# Mutations in a minibinder against a Planococcaceae MutT/NUDIX family protein

Target, a MutT/NUDIX family protein from Planococcaceae: MEMSNWKGAAGVCINEKNEVLLVLQGVPGEEKKWTVPAGGIEGAETVEQCCTREFFEETGLSVRVIEKLSTRAGEYEDSKVSFEVVYFKVEVTGGEIVLHREDEWIADVAWKPIAEIRELEMTYPDDAELIESLAVQ

Starting binder: MELMSDEDFDELRAFFRRHFPELYPMVKSFYRAIREYRENGGAGSESRRRLYEVLTIVYNIVRDYADDSEEARALVPILEDVLEALRR

The predicted pose of the binder on its target:
């Protein structure tokens, strides 16, 4: 039996106004939740390349990886699957926010005030704590 | 080339959101791979490779969970049909 391993990357981008760039994830008929731009490694790319590619694909913004923040990892006990998502701090280098209609999974892209992040329905609630830790006081 | 109905994909998506929420981005990648494959008319070697890579992972997870879940069991033949279609 093969062990299934999934690896991805997520980008946390905070601007000078203490807003984080989030995507509203969900298709029609599904409860939509806010998530940092993220996705799985494709081909031979590095985890950093995955982060910048997914960030651009989901938001239209070009970013540079500044530093690794954390890794979310785990295993599902009822299966032979493990996952790993590496979180990076990123900064915008170009582009503009574009909502791609053909990507039915992304319903919105928006800067959200970090001070209000606990009021948002987040796909991964623990992301809020990480994001709050990065706010400039 | 129709690989998977929207209804069947919605069931797969809901299954992963319920049982494997940390892998939900993988299901998003699978959806994007199917869409790219359709847009290329099944001709692009890169789009086919990407679809096959993510489909293999999705299928293995669903298959391995099928003994514990009627939802997974129902999805197995659907995913096997997608695999078969790609081999043609």
């Amino acid at each position: 039996m093969e062990m299934s391993n999934w690896k991805g990357a997520a980008g946390v981008c905070i601007n000078e106004k203490n807003e984080v760039l989030l995507v509203l994830q969900g298709v029609p008929g599904e409860e939509k939740k806010w998530t940092v731009p993220a996705g799985g490694i494709e081909g031979a790319e590095t985890v950093e390349q995955c982060c910048t590619r997914e960030f651009f694909e989901e938001t239209g913004l070009s970013v540079r990886v500044i530093e690794k923040l954390s890794t979310r990892a785990g295993e599902y006990e009822d299966s032979k699957v493990s996952f790993e998502v590496v979180y990076f701090k990123v900064e915008v280098t170009g582009g503009e926010i574009v909502l791609h209609r053909e990507d039915e999974w992304i319903a919105d892209v928006a800067w959200k005030p970090i001070a209000e992040i606990r009021e948002l329905e987040m796909t991964y609630p623990d992301d809020a704590e990480l994001i709050e830790s990065l706010a400039v006081q | 080339m129709e690989l998977m109905s929207d209804e069947d994909f919605d069931e797969l998506r809901a299954f992963f959101r319920r049982h494997f929420p940390e892998l939900y981005p993988m299901v998003k990648s699978f959806y994007r791979a199917i869409r790219e494959y359709r847009e290329n008319g099944g001709a692009g070697s890169e789009s086919r490779r990407r679809l096959y890579e993510v489909l293999t992972i999705v299928y293995n997870i669903v298959r391995d969970y099928a003994d514990d879940s009627e939802e997974a069991r129902a999805l197995v033949p659907i995913l096997e049909d997608v695999l078969e279609a790609l081999r043609r």

All structures and binding outcomes described here are computed predictions, not experimental measurements.

## Candidate 1: E22Q

Binder loop residue E22 forms a salt bridge with target R72 and lies against target F83 and Y124. Compared with the starting design, E22Q is predicted to be about equivalent and is set aside. Glutamine keeps those neighbors, adds target Y76 and hydrogen-bonds to R72, suggesting that the charge is dispensable.

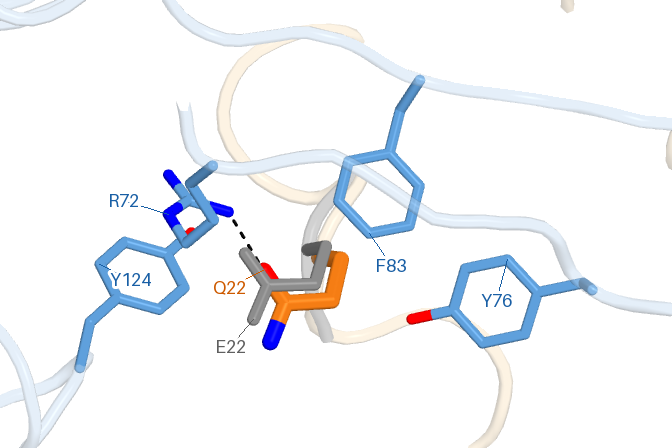
E22Q beside target R72, Y76, F83 and Y124, with the old side chain gray, the new one orange and target residues blue. Only one of the repeated predictions is pictured each time, with dashes for its possible hydrogen bonds; a bond that most other predictions lack is treated as absent in the text.

## Candidate 2: E22D/D64S

This pair shortens binder E22, the partner of target R72, and replaces helix 3 residue D64, which has no stable target contact. E22D/D64S is expected to raise affinity and becomes the best design so far. D22 retains only target F83, while S64 hydrogen-bonds to target S79. That bond may explain the gain, but neither mutation is tested alone.

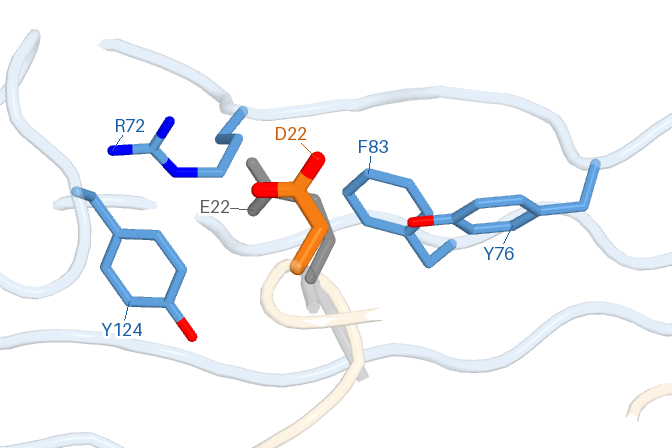
E22D beside target R72, Y76, F83 and Y124.

## Candidate 3: F20Y

Binder loop residue F20 rests against target Y76. Given F20Y, the binder is predicted to bind much as before, so F20 stays. Tyrosine makes the same contact, and its hydroxyl apparently adds little.

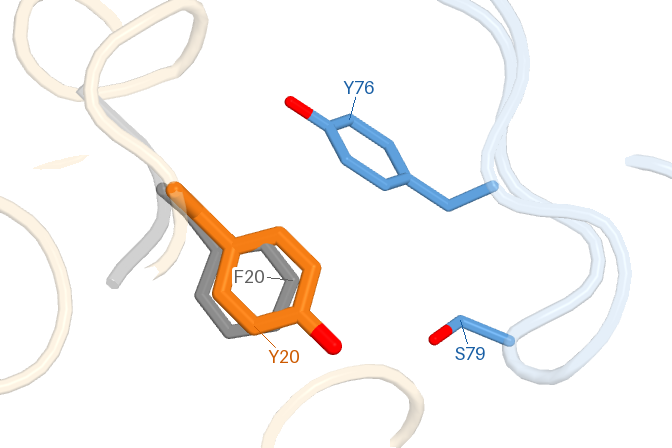
F20Y near target Y76 and S79.

## Candidate 4: D22K/P25F

Binder D22 touches target F83, and P25, in helix 2, touches target W6. When D22K/P25F is modeled, the complex is destabilized, and the pair is dropped. K22 keeps target F83 and makes a backbone hydrogen bond to target Y124, while F25 reaches target W6, T35, A38 and Y124. The binder shifts, and its F9 and R13 lose target W105. The bulky ring may displace the binder, although the charge reversal could also contribute.

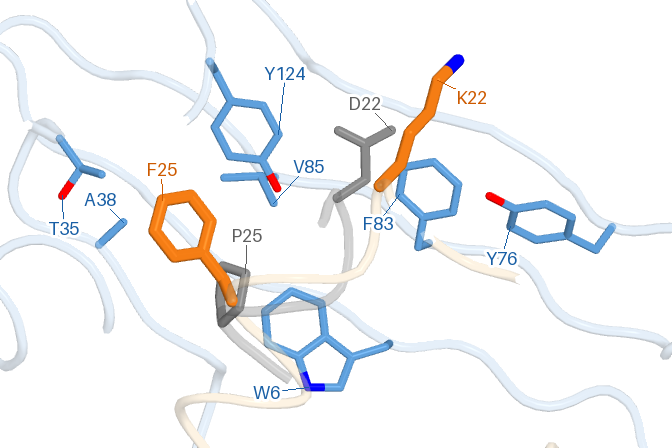
D22K/P25F among target W6, T35, A38, F83 and Y124.

## Candidate 5: D22P/K28I

Binder D22 contacts target F83. K28, in helix 2, engages the target through a salt bridge to E58, a hydrogen bond to the A38 backbone and packing against W105. D22P/K28I underperforms the best design so far in the prediction and is discarded. Both positions keep their packing partners, but isoleucine cannot make lysine's polar bonds. Their loss is a plausible cause, though proline's effect is not separated.

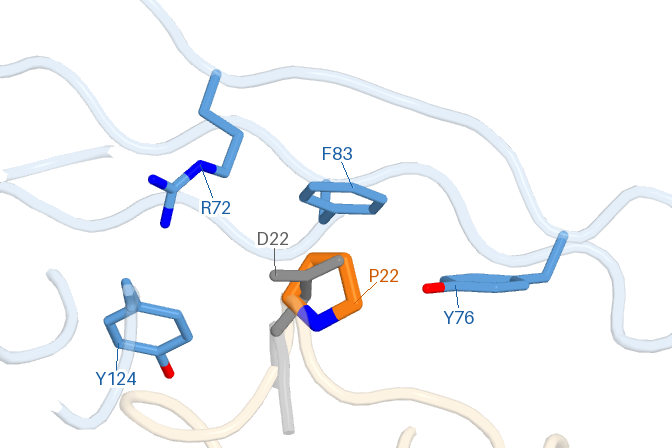
D22P beside target R72, Y76, F83 and Y124.

## Candidate 6: F9L

In binder helix 1, F9 leans on target W105. Against the best design so far, F9L is computed to be roughly equivalent and is not kept. Leucine makes no lasting contact, and the binder repositions, losing its R13 and R17 salt bridges to target E30. New contacts may compensate, including binder D10 with target W105 and binder R18 with target E30.

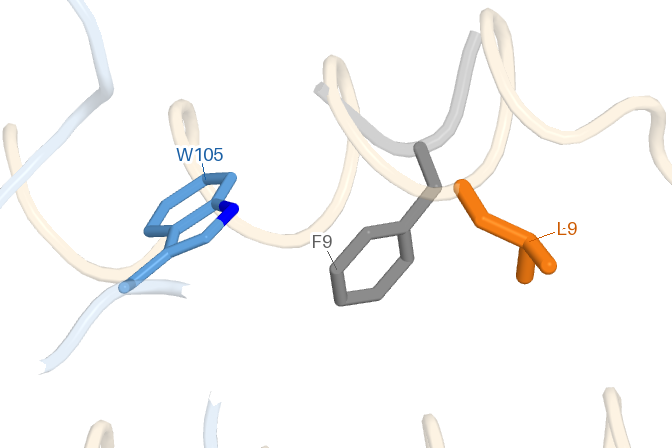
F9L near target W105.

## Candidate 7: R13S/N60Q

Binder R13, in helix 1, contacts target V27 and W105 and pairs with target E30; N60, in helix 3, only grazes target S4 and S79. R13S/N60Q is expected to leave affinity essentially intact and is set aside. S13 keeps just target V27. The longer Q60 meets the target at V81 and hydrogen-bonds to its S4 and the backbone of S79 and K80. Gains and losses may cancel.

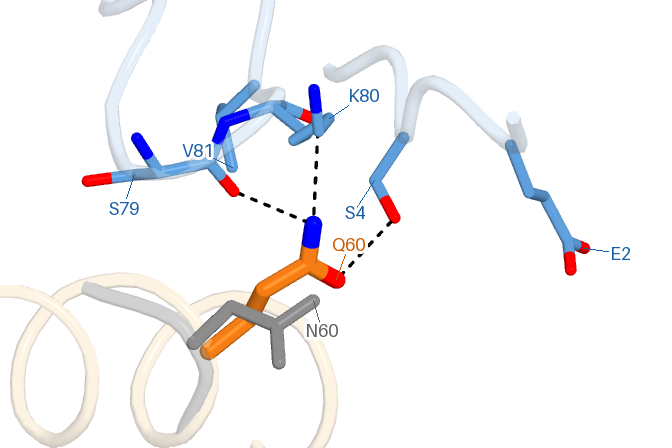
N60Q among target S4, S79, K80 and V81.

## Candidate 8: K28F

Binder K28, which contacts target A38, E58 and W105, now changes alone. Given K28F, the binder is predicted to bind worse, so lysine stays. Phenylalanine merely brushes target Q25 and D103. As with isoleucine, a nonpolar side chain seems a poor substitute for an amine that engages both a carboxylate and a backbone carbonyl.

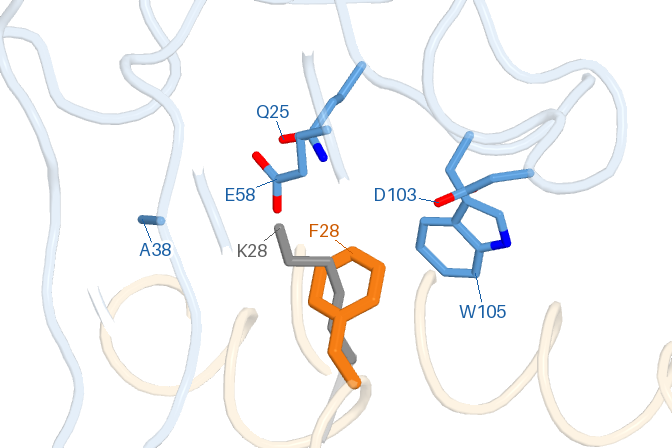
K28F among target Q25, A38, E58, D103 and W105.

## Candidate 9: P25D

Binder P25 sits against target W6 near the start of helix 2. With P25D, the modeled complex is stabilized, making this the best design so far. D25 hydrogen-bonds to target Y124 through both side chain and backbone, and the binder's D22 backbone bonds to target R72. These additions appear to outweigh the loss of bonds from binder P21 to target Y124 and from binder R32 to target E57. A small polar residue may fit here better than a ring.

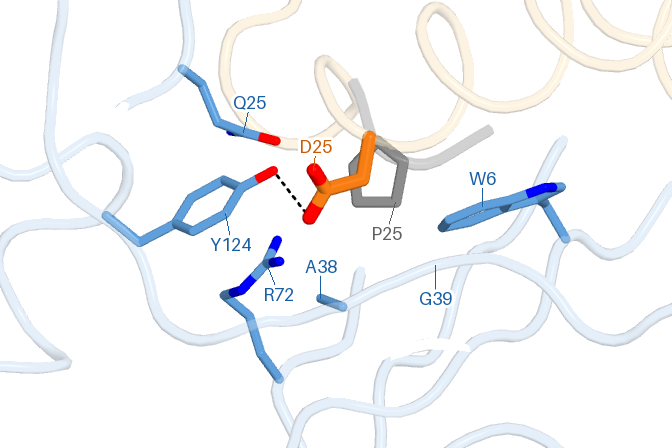
P25D among target W6, Q25, R72 and Y124.

## Candidate 10: R32M/I57L

Binder R32, in helix 2, forms salt bridges with target E54, E58 and D103; I57, in helix 3, touches target S4, W6 and V81. R32M/I57L roughly matches the best design so far in predicted binding and is not adopted. M32 has only marginal contact with target D103, while L57 keeps its neighbors and adds target N5. The contacts do not explain why losing the salt bridges costs so little.

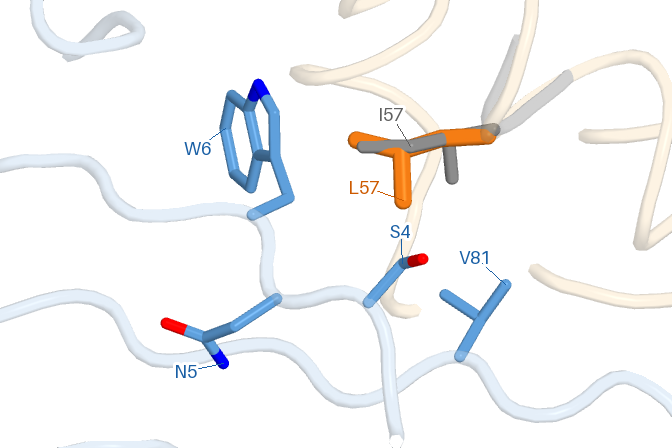
I57L beside target S4, N5, W6 and V81.

## Candidate 11: M26R

Binder M26, in helix 2, lies against target W6. M26R is expected to lower affinity sharply and is rejected. Arginine still reaches W6, but binder F9 loses target W105, and binder R17 exchanges its bonds to target E30 and E31 for one to target Q25. A charge at this nonpolar contact is probably costly to bury and may unsettle the wider interface.

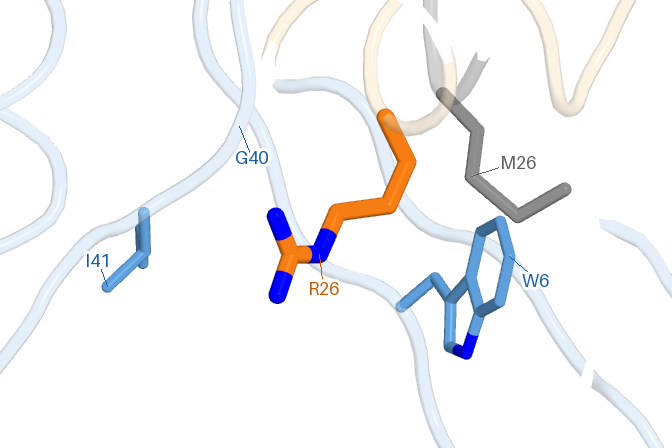
M26R near target W6, G40 and I41.

## Candidate 12: I57L

Binder I57, adjoining target S4, W6 and V81, now changes by itself. Relative to the best design so far, I57L is predicted to be about equivalent, and isoleucine stays. Leucine retains only W6, while binder D22 gains target Y76. Either branched hydrophobic shape seems adequate.

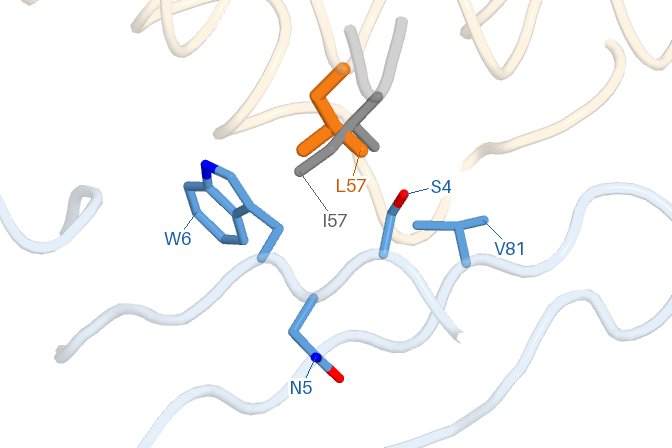
I57L near target S4, N5, W6 and V81.

## Candidate 13: E36D/R50M

Target E42 lies near the like-charged binder E36, in helix 2, and touches binder R50, in helix 3. E36D/R50M is expected to leave affinity largely unchanged and is not carried forward. D36 makes no persistent contact, and M50 still touches target E42. Reduced repulsion may offset the lost positive charge, or both may matter little.

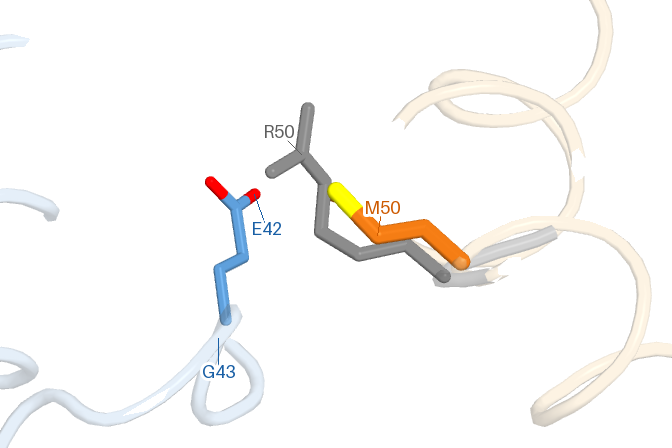
R50M beside target E42 and G43.

## Candidate 14: M26L/R63L

Binder M26 contacts target W6, while R63, in helix 3, scarcely reaches target M1. Given M26L/R63L, the binder is predicted to bind about as well, and neither mutation is kept. L26 preserves the tryptophan contact, and L63 has no regular partner. Set against M26R, this suggests that position 26 needs hydrophobic character more than methionine itself.

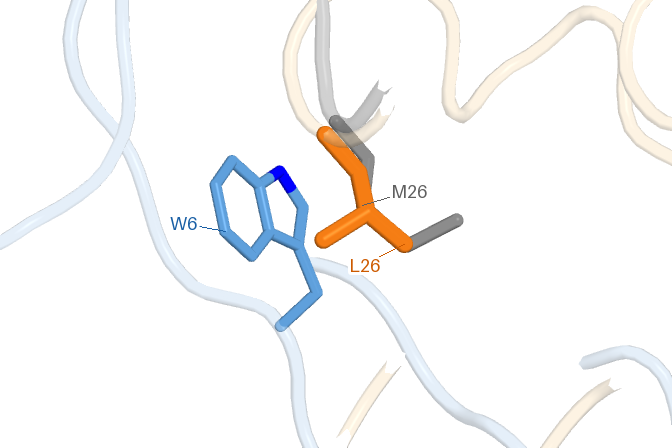
M26L beside target W6.

## Candidate 15: R35M/N60Q

Binder R35, in helix 2, hydrogen-bonds to the target E102 backbone, and N60 skims target S4 and S79. When R35M/N60Q is modeled, the complex is stabilized, and this becomes the best design so far. M35 makes no sustained contact, whereas Q60 again bonds to target S4, S79 and K80 and rests on target V81. Glutamine's reach plausibly helps, with R13S perhaps masking the benefit earlier, but neither N60Q nor R35M is isolated.

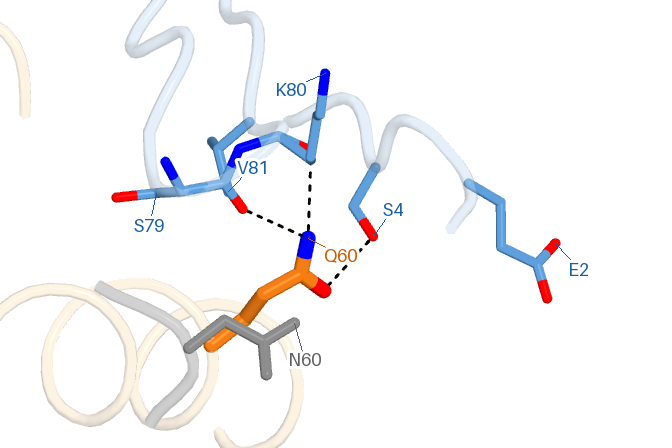
N60Q beside target S4, S79, K80 and V81.

## Candidate 16: F20Y

In the updated binder, F20 still adjoins target Y76. F20Y approximately matches the best design so far in the prediction and is set aside. The ring contact persists, again suggesting that the hydroxyl is unnecessary.

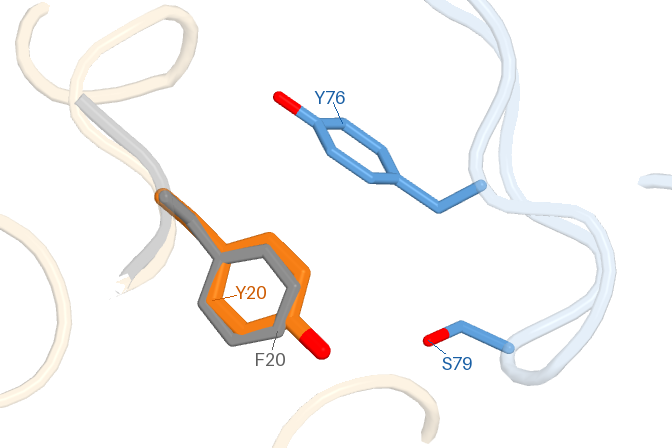
F20Y beside target Y76 and S79.

## E22D/P25D/R35M/N60Q/D64S

The best design overall combines candidates 2, 9 and 15. It is predicted to bind far better than the starting design, with a confidently modeled interface.

Final binder: MELMSDEDFDELRAFFRRHFPDLYDMVKSFYRAIMEYRENGGAGSESRRRLYEVLTIVYQIVRSYADDSEEARALVPILEDVLEALRR

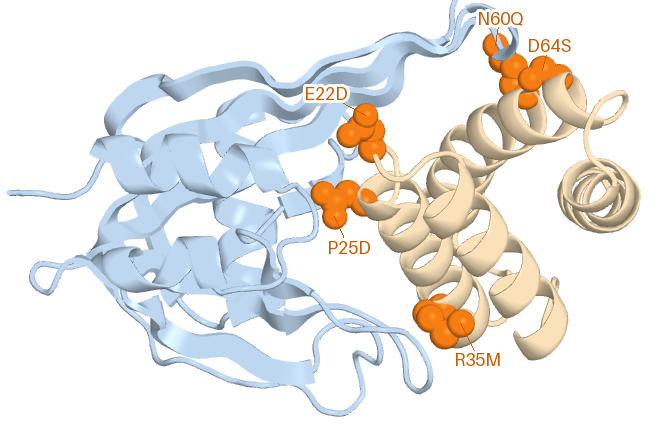
The final complex, with the target pale blue, the binder pale orange and side chains that differ from the start as orange spheres.

## What the target wants from a binder

The predictions favor nonpolar cover for the target's aromatic residues: binder M26 and I57 on W6, binder F20 and L23 on Y76, and binder F9, Y24, V27 and Y31 on W105. Conservative replacements are tolerated at positions 9, 20, 26 and 57.

They also favor well-placed polar groups. Binder position 28 suits lysine, which reaches target E58 and the A38 backbone. Position 25 suits aspartate, which in the final model bonds to target Q25, R72 and Y124. Binder Q60 and S64 add hydrogen bonds around target S79, although each arrives with a second mutation. Charges at binder positions 22, 32, 35 and 50 appear more negotiable.

The predictions disfavor arginine at binder position 26 most strongly, followed by nonpolar replacements for K28 and, less certainly, a bulky ring at position 25.